The target is the Stage 0 sporulation protein A homolog from Clostridium, possibly just one domain of it.

Target sequence: MKKKILVVDDSSYMRMFLTKIIKKTDKYLVFDAPEKDYAIDVFNTVKPDIVTLDLDISENRWGGMEVLTEMIKINPETVVIIITASGDESIKEECMKLGAKNYIKKPVDTGVLLKTIEQYL

Starting minibinder sequence: MSDEVLEMLLEELDRFEEVEDPEEAKKLLEEFEEKIEEVPDPKDRKDAEQQKEHLREMYEEIKEKQ

Structure prediction before any mutation:
């Protein structure tokens, strides 16, 4: 059975881009969500193996960390890969402390994304 | 509406992954820059602008192989 990946980003461009890259492999089922509440609903329904998560998905800078915290609380085994424009090392360290498994800074390199996903399968 | 512009941007990213000719790469980069201006949503535009800078780095690498 194909592994399931949930893409969370409030940019339609990024959701379409990441979905396209991941679907080209023909290895995964891909779902997406544009904001926190929908992302949590899909997470509970689909039970994805991997989540890619942007930190800037709500009205303020903390929206993505709220999603990360909630998903890990629901399932501590979830693999969350942060993909965000925020390159601050302290933000990266905080995400890893909260339970993220990896962190990719935008712009996204296709090869790096796919290799990162494969690490957790 | 805006989905069509975004799809065109994504198709150009796909073409850029395969290009080896510096002149084709330059043309693709210029087309990408022009299409970003048609993107209405600021969040989409910001992400596309960041991806454009990645394409510029790729273009410079293609030129250096010549």
């Amino acid at each position: 059975m194909k592994k399931k990946i949930l893409v969370v980003d409030d940019s339609s461009y990024m959701r379409m881009f990441l979905t396209k890259i991941i679907k080209k492999t023909d290895k995964y089922l891909v779902f997406d969500a544009p904001e926190k509440d929908y992302a949590i609903d899909v997470f509970n329904t689909v039970k994805p193996d991997i989540v890619t998560l942007d930190l800037d998905i709500s009205e303020n800078r903390w929206g993505g960390m709220e999603v990360l915290t909630e998903m890990i609380k629901i399932n501590p085994e979830t693999v969350v890969i942060i993909i965000t424009a925020s390159g601050d090392e302290s933000i990266k360290e905080e995400c890893m402390k909260l339970g993220a498994k990896n962190y990719i800074k935008k712009p996204v390199d296709t090869g790096v994304l796919l290799k990162t996903i494969e690490q957790y399968l | 509406m805006s989905d069509e512009v975004l799809e065109m941007l994504l198709e150009e990213l796909d073409r850029f992954e395969e290009v080896e000719d510096p002149e084709e790469a330059k043309k693709l980069l210029e087309e990408f820059e022009e299409k970003i201006e048609e993107v209405p949503d600021p969040k989409d535009r910001k992400d596309a602008e960041q991806q454009k800078e990645h394409l510029r780095e790729m273009y410079e690498e293609i030129k250096e192989k010549q």

All structures and binding effects described here are computed predictions, not laboratory measurements.

## Variant 1: position 44

Q: Asp44, in the binder's third helix, hydrogen-bonds to the target's Ser11 and the backbone of Ser12 and Tyr13. After Asp44 to Trp, how well does this binder bind?

A: Probably far less well than before, and no reliable bound structure emerges. A small carboxylate suits backbone NH groups, whereas a bulky indole likely neither fits nor accepts their hydrogen bonds. The starting design remains the parent, the best design so far.

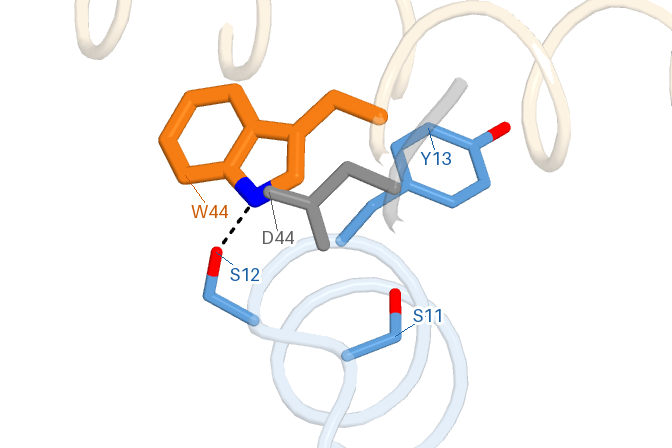
Asp44 to Trp beside target Ser11, Ser12 and Tyr13, with the old side chain gray, the new one orange and target residues blue. Each close-up shows one of several predicted models, with close polar atoms joined by dashes; the text counts only contacts that most of the models share.

## Variant 2: positions 3, 9 and 10

Q: In the binder's first helix, Asp3 grazes target Met16, Leu9 rests on Tyr13, and Leu10 lies against Tyr13, Met16, Phe17 and Lys20. What happens to affinity when Asp3 to Leu, Leu9 to Asn and Leu10 to Trp are introduced together?

A: Predicted affinity falls sharply, and the binder's placement becomes uncertain. Tryptophan may crowd the hydrophobic patch, but no single replacement can be blamed. The parent stays.

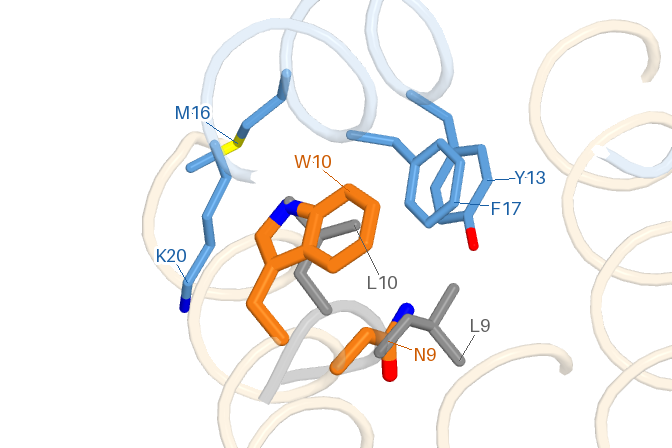
Leu10 to Trp and Leu9 to Asn, with target Tyr13, Met16, Phe17 and Lys20.

## Variant 3: position 7

Q: Glu7, in the binder's first helix, leans on target Met16. Which direction does binding move with Glu7 to Leu?

A: Nowhere; predicted binding stays about flat. Leucine touches the same methionine and nothing new, so its greater hydrophobicity apparently adds little. Glu7 is kept.

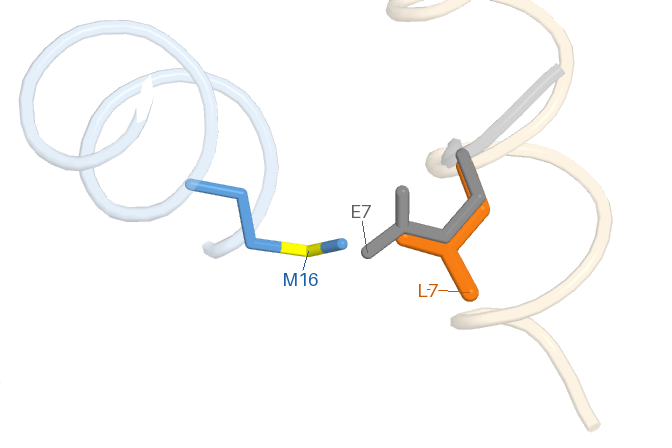
Glu7 to Leu beside target Met16.

## Variant 4: position 43

Q: Lys43, in the binder's third helix, lies against target Asp10 and forms a salt bridge with it. After Lys43 to Tyr, how well does this binder bind?

A: Probably much less well, with no dependable docking arrangement. Tyrosine removes the positive charge and may be awkwardly large beside this acidic loop. Lys43 stays.

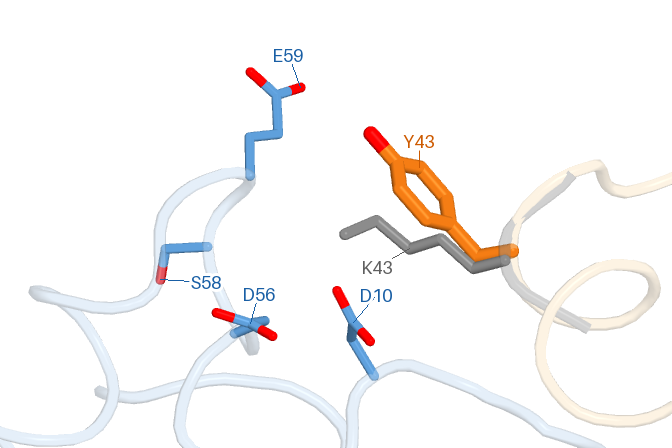
Lys43 to Tyr, with target Asp10, Asp56, Ser58 and Glu59.

## Variant 5: position 43

Q: What happens to affinity when Lys43 to Gln puts a neutral, flexible side chain in place of the binder's partner for target Asp10?

A: Predicted affinity falls. Glutamine touches target Ser11, but the salt bridge is gone. Together with the tyrosine result, this suggests that the charge matters, and the parent keeps its lysine.

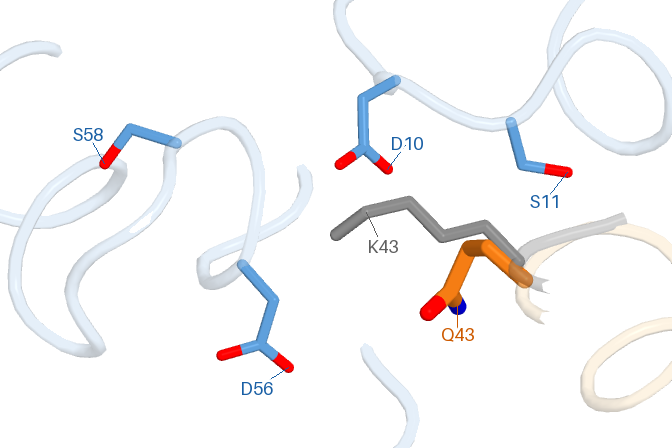
Lys43 to Gln, with target Asp10, Ser11, Asp56 and Ser58.

## Variant 6: position 32

Q: Phe32, in the binder's second helix, only brushes target Tyr13. Which direction does binding move with Phe32 to Ser?

A: Downward, in the prediction. Serine makes no lasting target contact. The binder's Gln51 picks up Tyr13 and Pro107, but its Leu9 loses Tyr13 and its Asp47 no longer packs against Lys106. The phenylalanine may support the helices that do the binding, and it is retained.

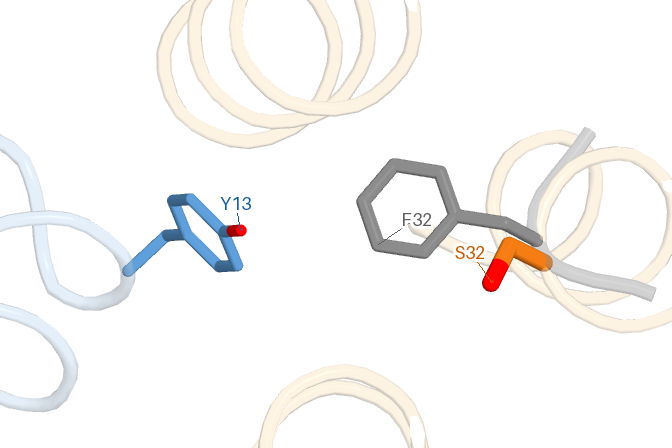
Phe32 to Ser near target Tyr13.

## Variant 7: positions 6, 17 and 54

Q: The binder's Leu6 covers target Ser12, Tyr13 and Met16, and its Glu17 skims Thr110. In its third helix, His54 touches Pro107 and hydrogen-bonds to Asp109. After Leu6 to Met, Glu17 to Lys and His54 to Tyr, how well does it bind?

A: Probably far less well. The complex cannot be modelled with confidence, so no contacts reveal which replacement does the damage. None is adopted.

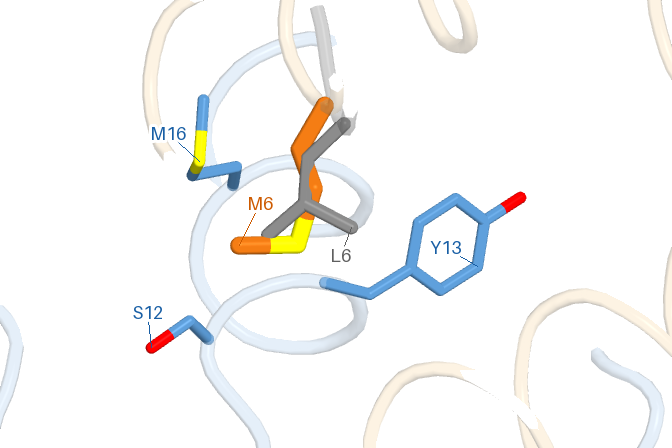
Leu6 to Met, with target Ser12, Tyr13 and Met16.

## Variant 8: position 44

Q: The binder's Asp44 hydrogen-bonds along the target's Ser11 to Tyr13 stretch. What happens to affinity when Asp44 to Pro is introduced?

A: Predicted affinity falls, and the binding arrangement is unresolved. Proline is compact but, like tryptophan, cannot reproduce aspartate's hydrogen bonds, so bulk is probably not the only issue here. Asp44 stays.

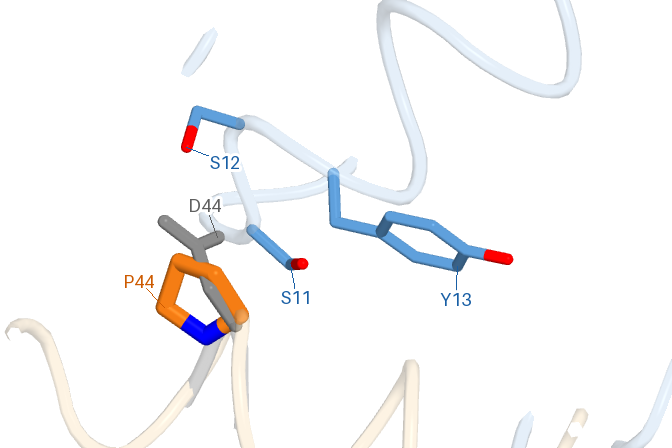
Asp44 to Pro, with target Ser11, Ser12 and Tyr13.

## Variant 9: position 9

Q: Leu9, in the binder's first helix, rests on target Tyr13. Which direction does binding move with Leu9 to Met?

A: Upward, according to the prediction, although methionine itself holds no steady contact with the target. Instead, the binder's Leu13 and Phe32 settle against Tyr13, and its Glu11 forms a salt bridge with Lys20. The flexible side chain may let its neighbours seat better. This variant becomes the parent.

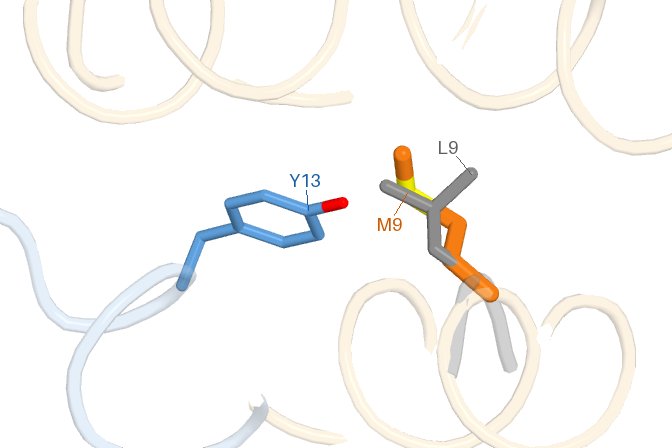
Leu9 to Met near target Tyr13.

## Variant 10: positions 32, 43 and 44

Q: The parent's Phe32 now touches target Tyr13, while its Lys43 pairs with Asp10 and its Asp44 bonds to Ser11, Ser12 and Tyr13. After Phe32 to Trp, Lys43 to Gln and Asp44 to Leu, how well does it bind?

A: Probably much less well, and no trustworthy complex results. Losing both polar anchors is a plausible cause, given the earlier single replacements, while the effect of Trp32 is unknown. The parent is unchanged.

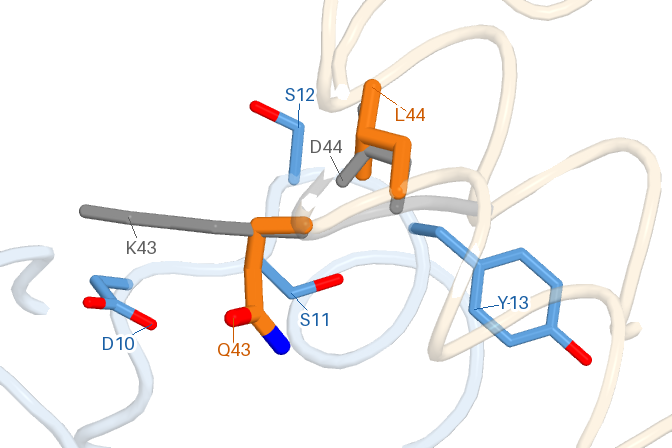
Asp44 to Leu and Lys43 to Gln, laid onto the earlier design's pose, with target Asp10, Ser11, Ser12 and Tyr13.

## Variant 11: position 14

Q: Asp14, in the binder's first helix, forms salt bridges with target Lys20 and Lys24. What happens to affinity when Asp14 to Glu is introduced?

A: Predicted affinity holds about steady. Glutamate keeps both bridges and packs against Lys24 instead of Lys20. The long, mobile lysines can presumably accommodate either acid. The replacement is not carried forward.

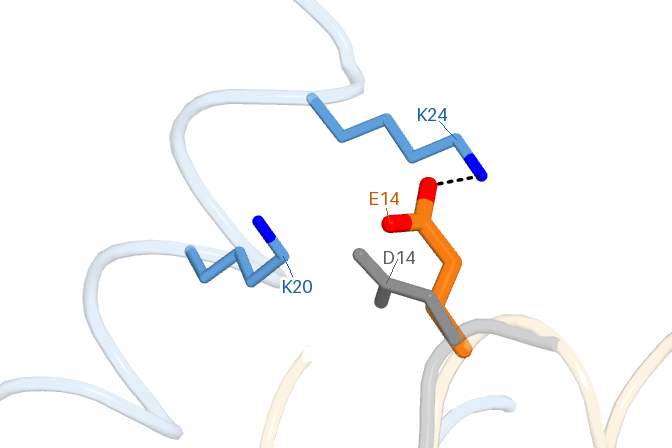
Asp14 to Glu, with target Lys20 and Lys24.

## Variant 12: position 50

Q: Gln50, in the binder's third helix, makes only glancing contact with target Ala85, Lys106 and Pro107. Which direction does binding move with Gln50 to Leu?

A: Upward, as modelled. Leucine packs against Pro107, whose nonpolar ring likely suits a hydrocarbon side chain better than an amide. Leu50 joins Met9 in the new parent.

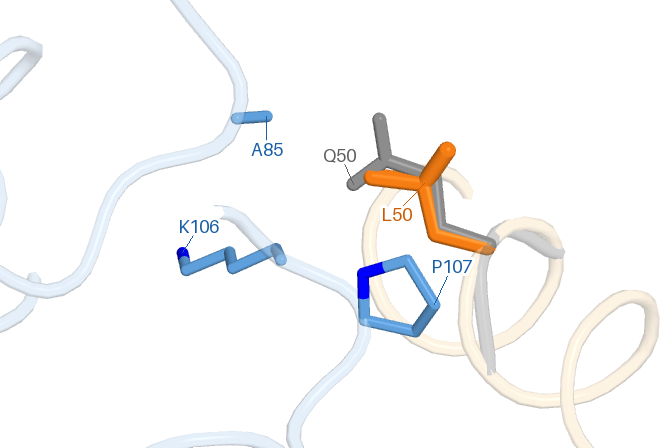
Gln50 to Leu, with target Ala85, Lys106 and Pro107.

## Variant 13: positions 13, 44 and 50

Q: The binder's Leu13 touches target Tyr13 and Phe17, its Asp44 bonds to Ser11 and the adjoining backbone, and its Leu50 sits on Pro107. After Leu13 to Ile, Asp44 to Arg and Leu50 to Lys, how well does it bind?

A: Probably far less well, with no convincing bound position. Arginine donates hydrogen bonds where aspartate accepted them, and lysine puts charge beside the proline, but their effects cannot be separated from isoleucine's. The parent stands.

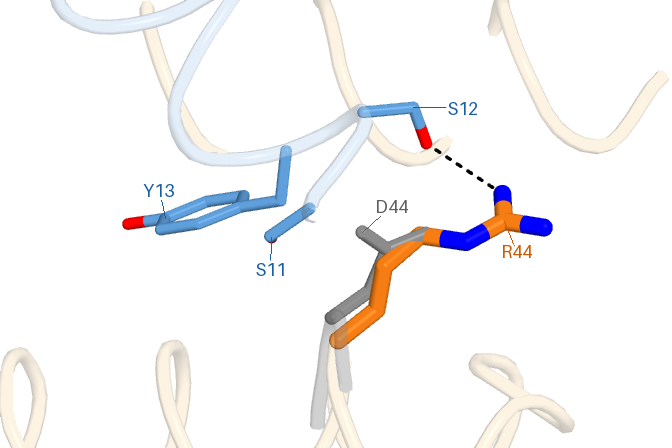
Asp44 to Arg, with target Ser11, Ser12 and Tyr13.

## Variant 14: position 54

Q: The binder's His54 lies against target Pro107 and Asp109, hydrogen-bonding to the latter. What happens to affinity when His54 to Arg is introduced?

A: Predicted affinity falls. Arginine keeps Pro107 and forms a salt bridge with Asp109, while the binder's Leu13 loses target Tyr13. An exposed charge pair may be worth less than the compact ring's fit. His54 stays.

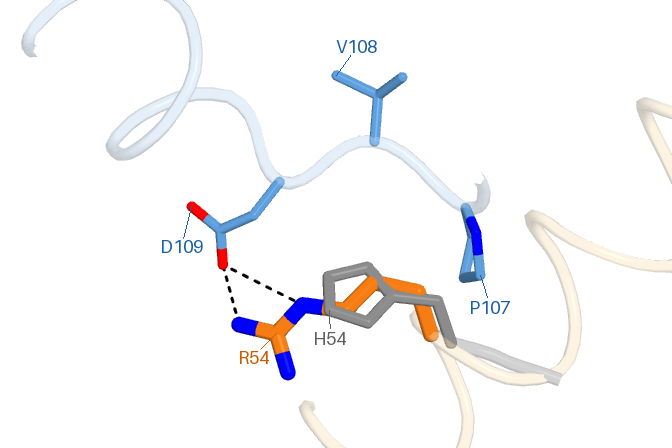
His54 to Arg, with target Pro107, Val108 and Asp109.

## Variant 15: position 51

Q: Gln51, in the binder's third helix, touches target Phe17 and hydrogen-bonds to the backbone of Val108. Which direction does binding move with Gln51 to Met?

A: Downward, in the model. Methionine keeps Phe17 but loses the hydrogen bond. Although the binder's Leu50 gains Lys106, its Leu10 and Leu13 lose Tyr13, and its Asp14 stops packing against Lys20. A polar tip may help seat the binder, and Gln51 is kept.

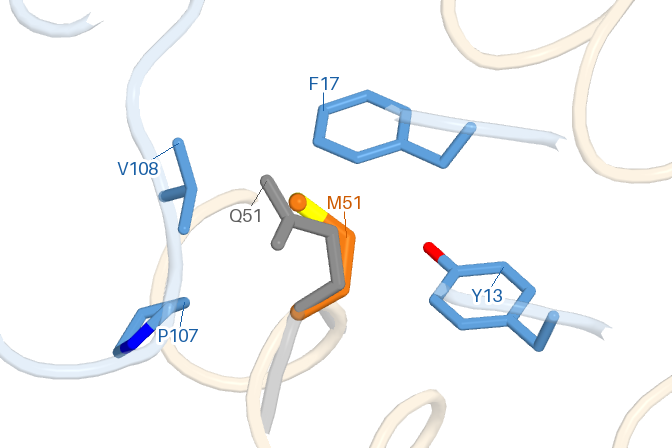
Gln51 to Met, with target Tyr13, Phe17, Pro107 and Val108.

## Variant 16: position 51

Q: After Gln51 to His puts a polar ring at the binder position facing target Phe17 and Val108, how well does this binder bind?

A: Probably much less well. Histidine packs against and hydrogen-bonds to target Tyr13, and the binder shifts. Its Met9 and Leu50 reach Tyr13 and its Leu13 reaches Lys20, but its Leu6 loses Ser12 and its Leu10 loses Tyr13 and Phe17. Polarity alone seems insufficient when the shape disturbs the packing. The parent stays.

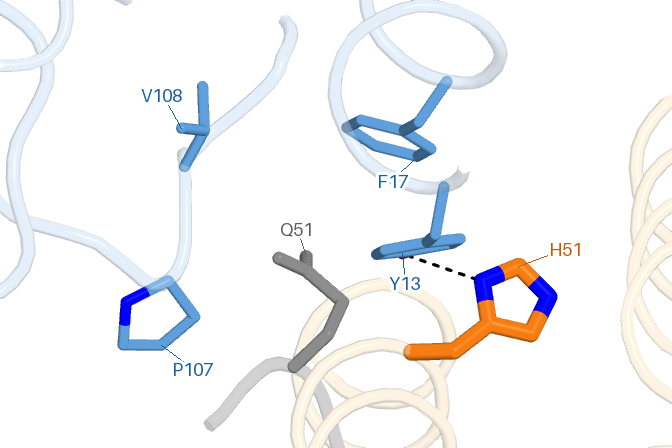
Gln51 to His, with target Tyr13, Phe17, Pro107 and Val108.

## Variant 17: position 14

Q: In the current parent, Asp14 touches and pairs with target Lys20 alone. What happens to affinity when Asp14 to Glu is introduced in this setting?

A: Predicted affinity again holds about steady. Glutamate packs against and forms salt bridges with both Lys20 and Lys24, so extra charge pairing here seems to count for little. The parent is retained.

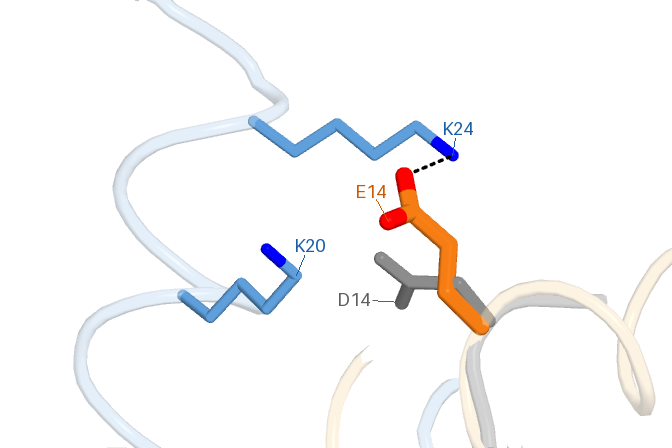
Asp14 to Glu beside target Lys20 and Lys24.

## Variant 18: positions 14, 47 and 51

Q: The binder's Asp14 pairs with target Lys20, and its Gln51 meets Phe17 and Val108. Its Asp47, in the third helix, touches Tyr13 and Met14, hydrogen-bonds to Ser11 and pairs with Lys106, but sits near the like-charged Asp9. Which direction does binding move with Asp14 to Phe, Asp47 to Asn and Gln51 to Asn?

A: Upward, by prediction. Phe14 spreads across target Phe17, Lys20, Ile21 and Lys24. Asn47 hydrogen-bonds to Ser11 and Lys106 and still touches Tyr13 and Met14, without the repulsion from Asp9. Asn51 gives up Val108, hydrogen-bonds to Tyr13 and keeps Phe17.

Elsewhere, the binder's Glu7 and Glu17 form salt bridges with Lys20 and Lys24 respectively, and its Leu50 touches Lys106. Its Leu13 and Phe32 lose Tyr13, and its Asp44 stops packing against Ser12. Added hydrophobic burial and relieved repulsion could both help, but no replacement can be credited alone. All three enter the parent.

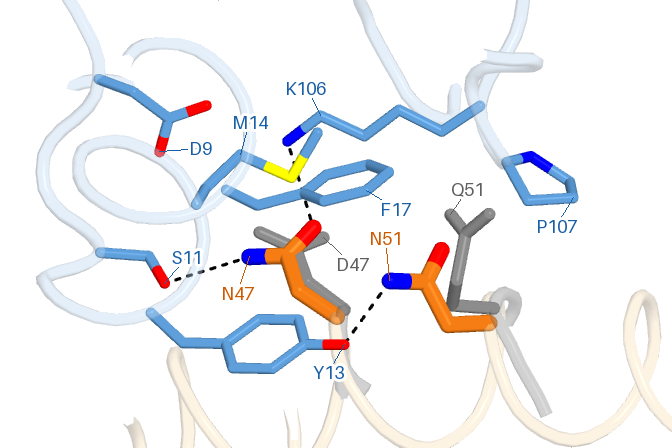
Asp47 to Asn and Gln51 to Asn, with target Asp9, Ser11, Tyr13, Met14, Phe17, Lys106 and Pro107.

## Variant 19: position 13

Q: Leu13, in the binder's first helix, rests against target Phe17. After Leu13 to Thr, how well does this binder bind?

A: Probably less well than before. Threonine still touches Phe17, but the binder's Asn51 no longer does. A shorter, more polar side chain likely covers the ring less fully. Leu13 stays.

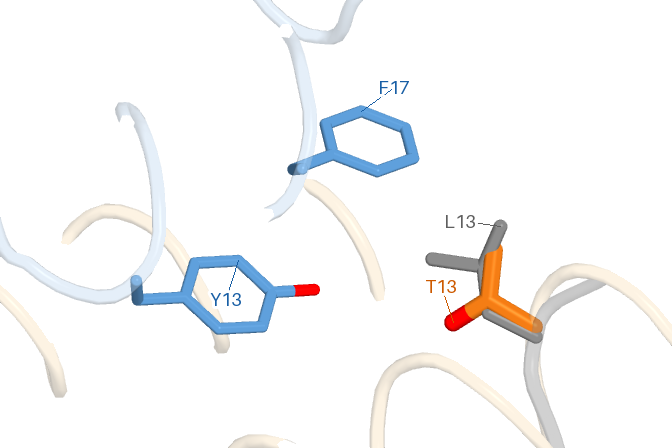
Leu13 to Thr, with target Tyr13 and Phe17.

## What this target wants

The best design is variant 18, carrying Leu9 to Met, Asp14 to Phe, Asp47 to Asn, Gln50 to Leu and Gln51 to Asn. Its interface is modelled with confidence, and it is predicted to bind far better than the starting design.

Final sequence: MSDEVLEMMLEELFRFEEVEDPEEAKKLLEEFEEKIEEVPDPKDRKNAELNKEHLREMYEEIKEKQ

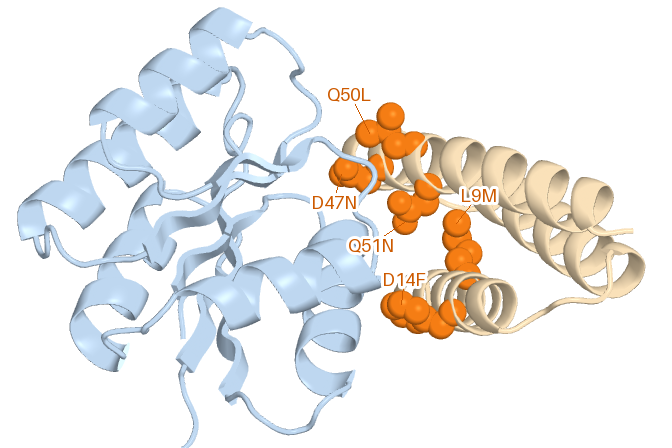
The final complex, with the target pale blue, the binder pale orange and side chains that differ from the start as orange spheres.

The predictions favor a hydrophobic first helix laid across the target's Tyr13, Met16, Phe17 and Ile21, using binder Leu6, Leu10, Leu13 and Phe14, with Glu7 and Glu17 meeting the nearby lysines. Binder Met9 and Phe32 appear to help indirectly.

On the binder's third helix, they favor a positive charge at 43 for target Asp10 and a small hydrogen-bond acceptor, aspartate, at 44 for Ser11 and the adjoining backbone. Leucine at 50 and histidine at 54 suit the target's Lys106 and Pro107. Neutral amides fit at 47 and 51, though the asparagines were tested only together with Phe14.

The predictions disfavor replacing Asp44, removing the charge at 43, shrinking Leu13 or Phe32, and placing methionine or histidine at 51. Added salt bridges at 14 or 54 bring no predicted gain, so a new contact is best judged by how the whole interface settles around it.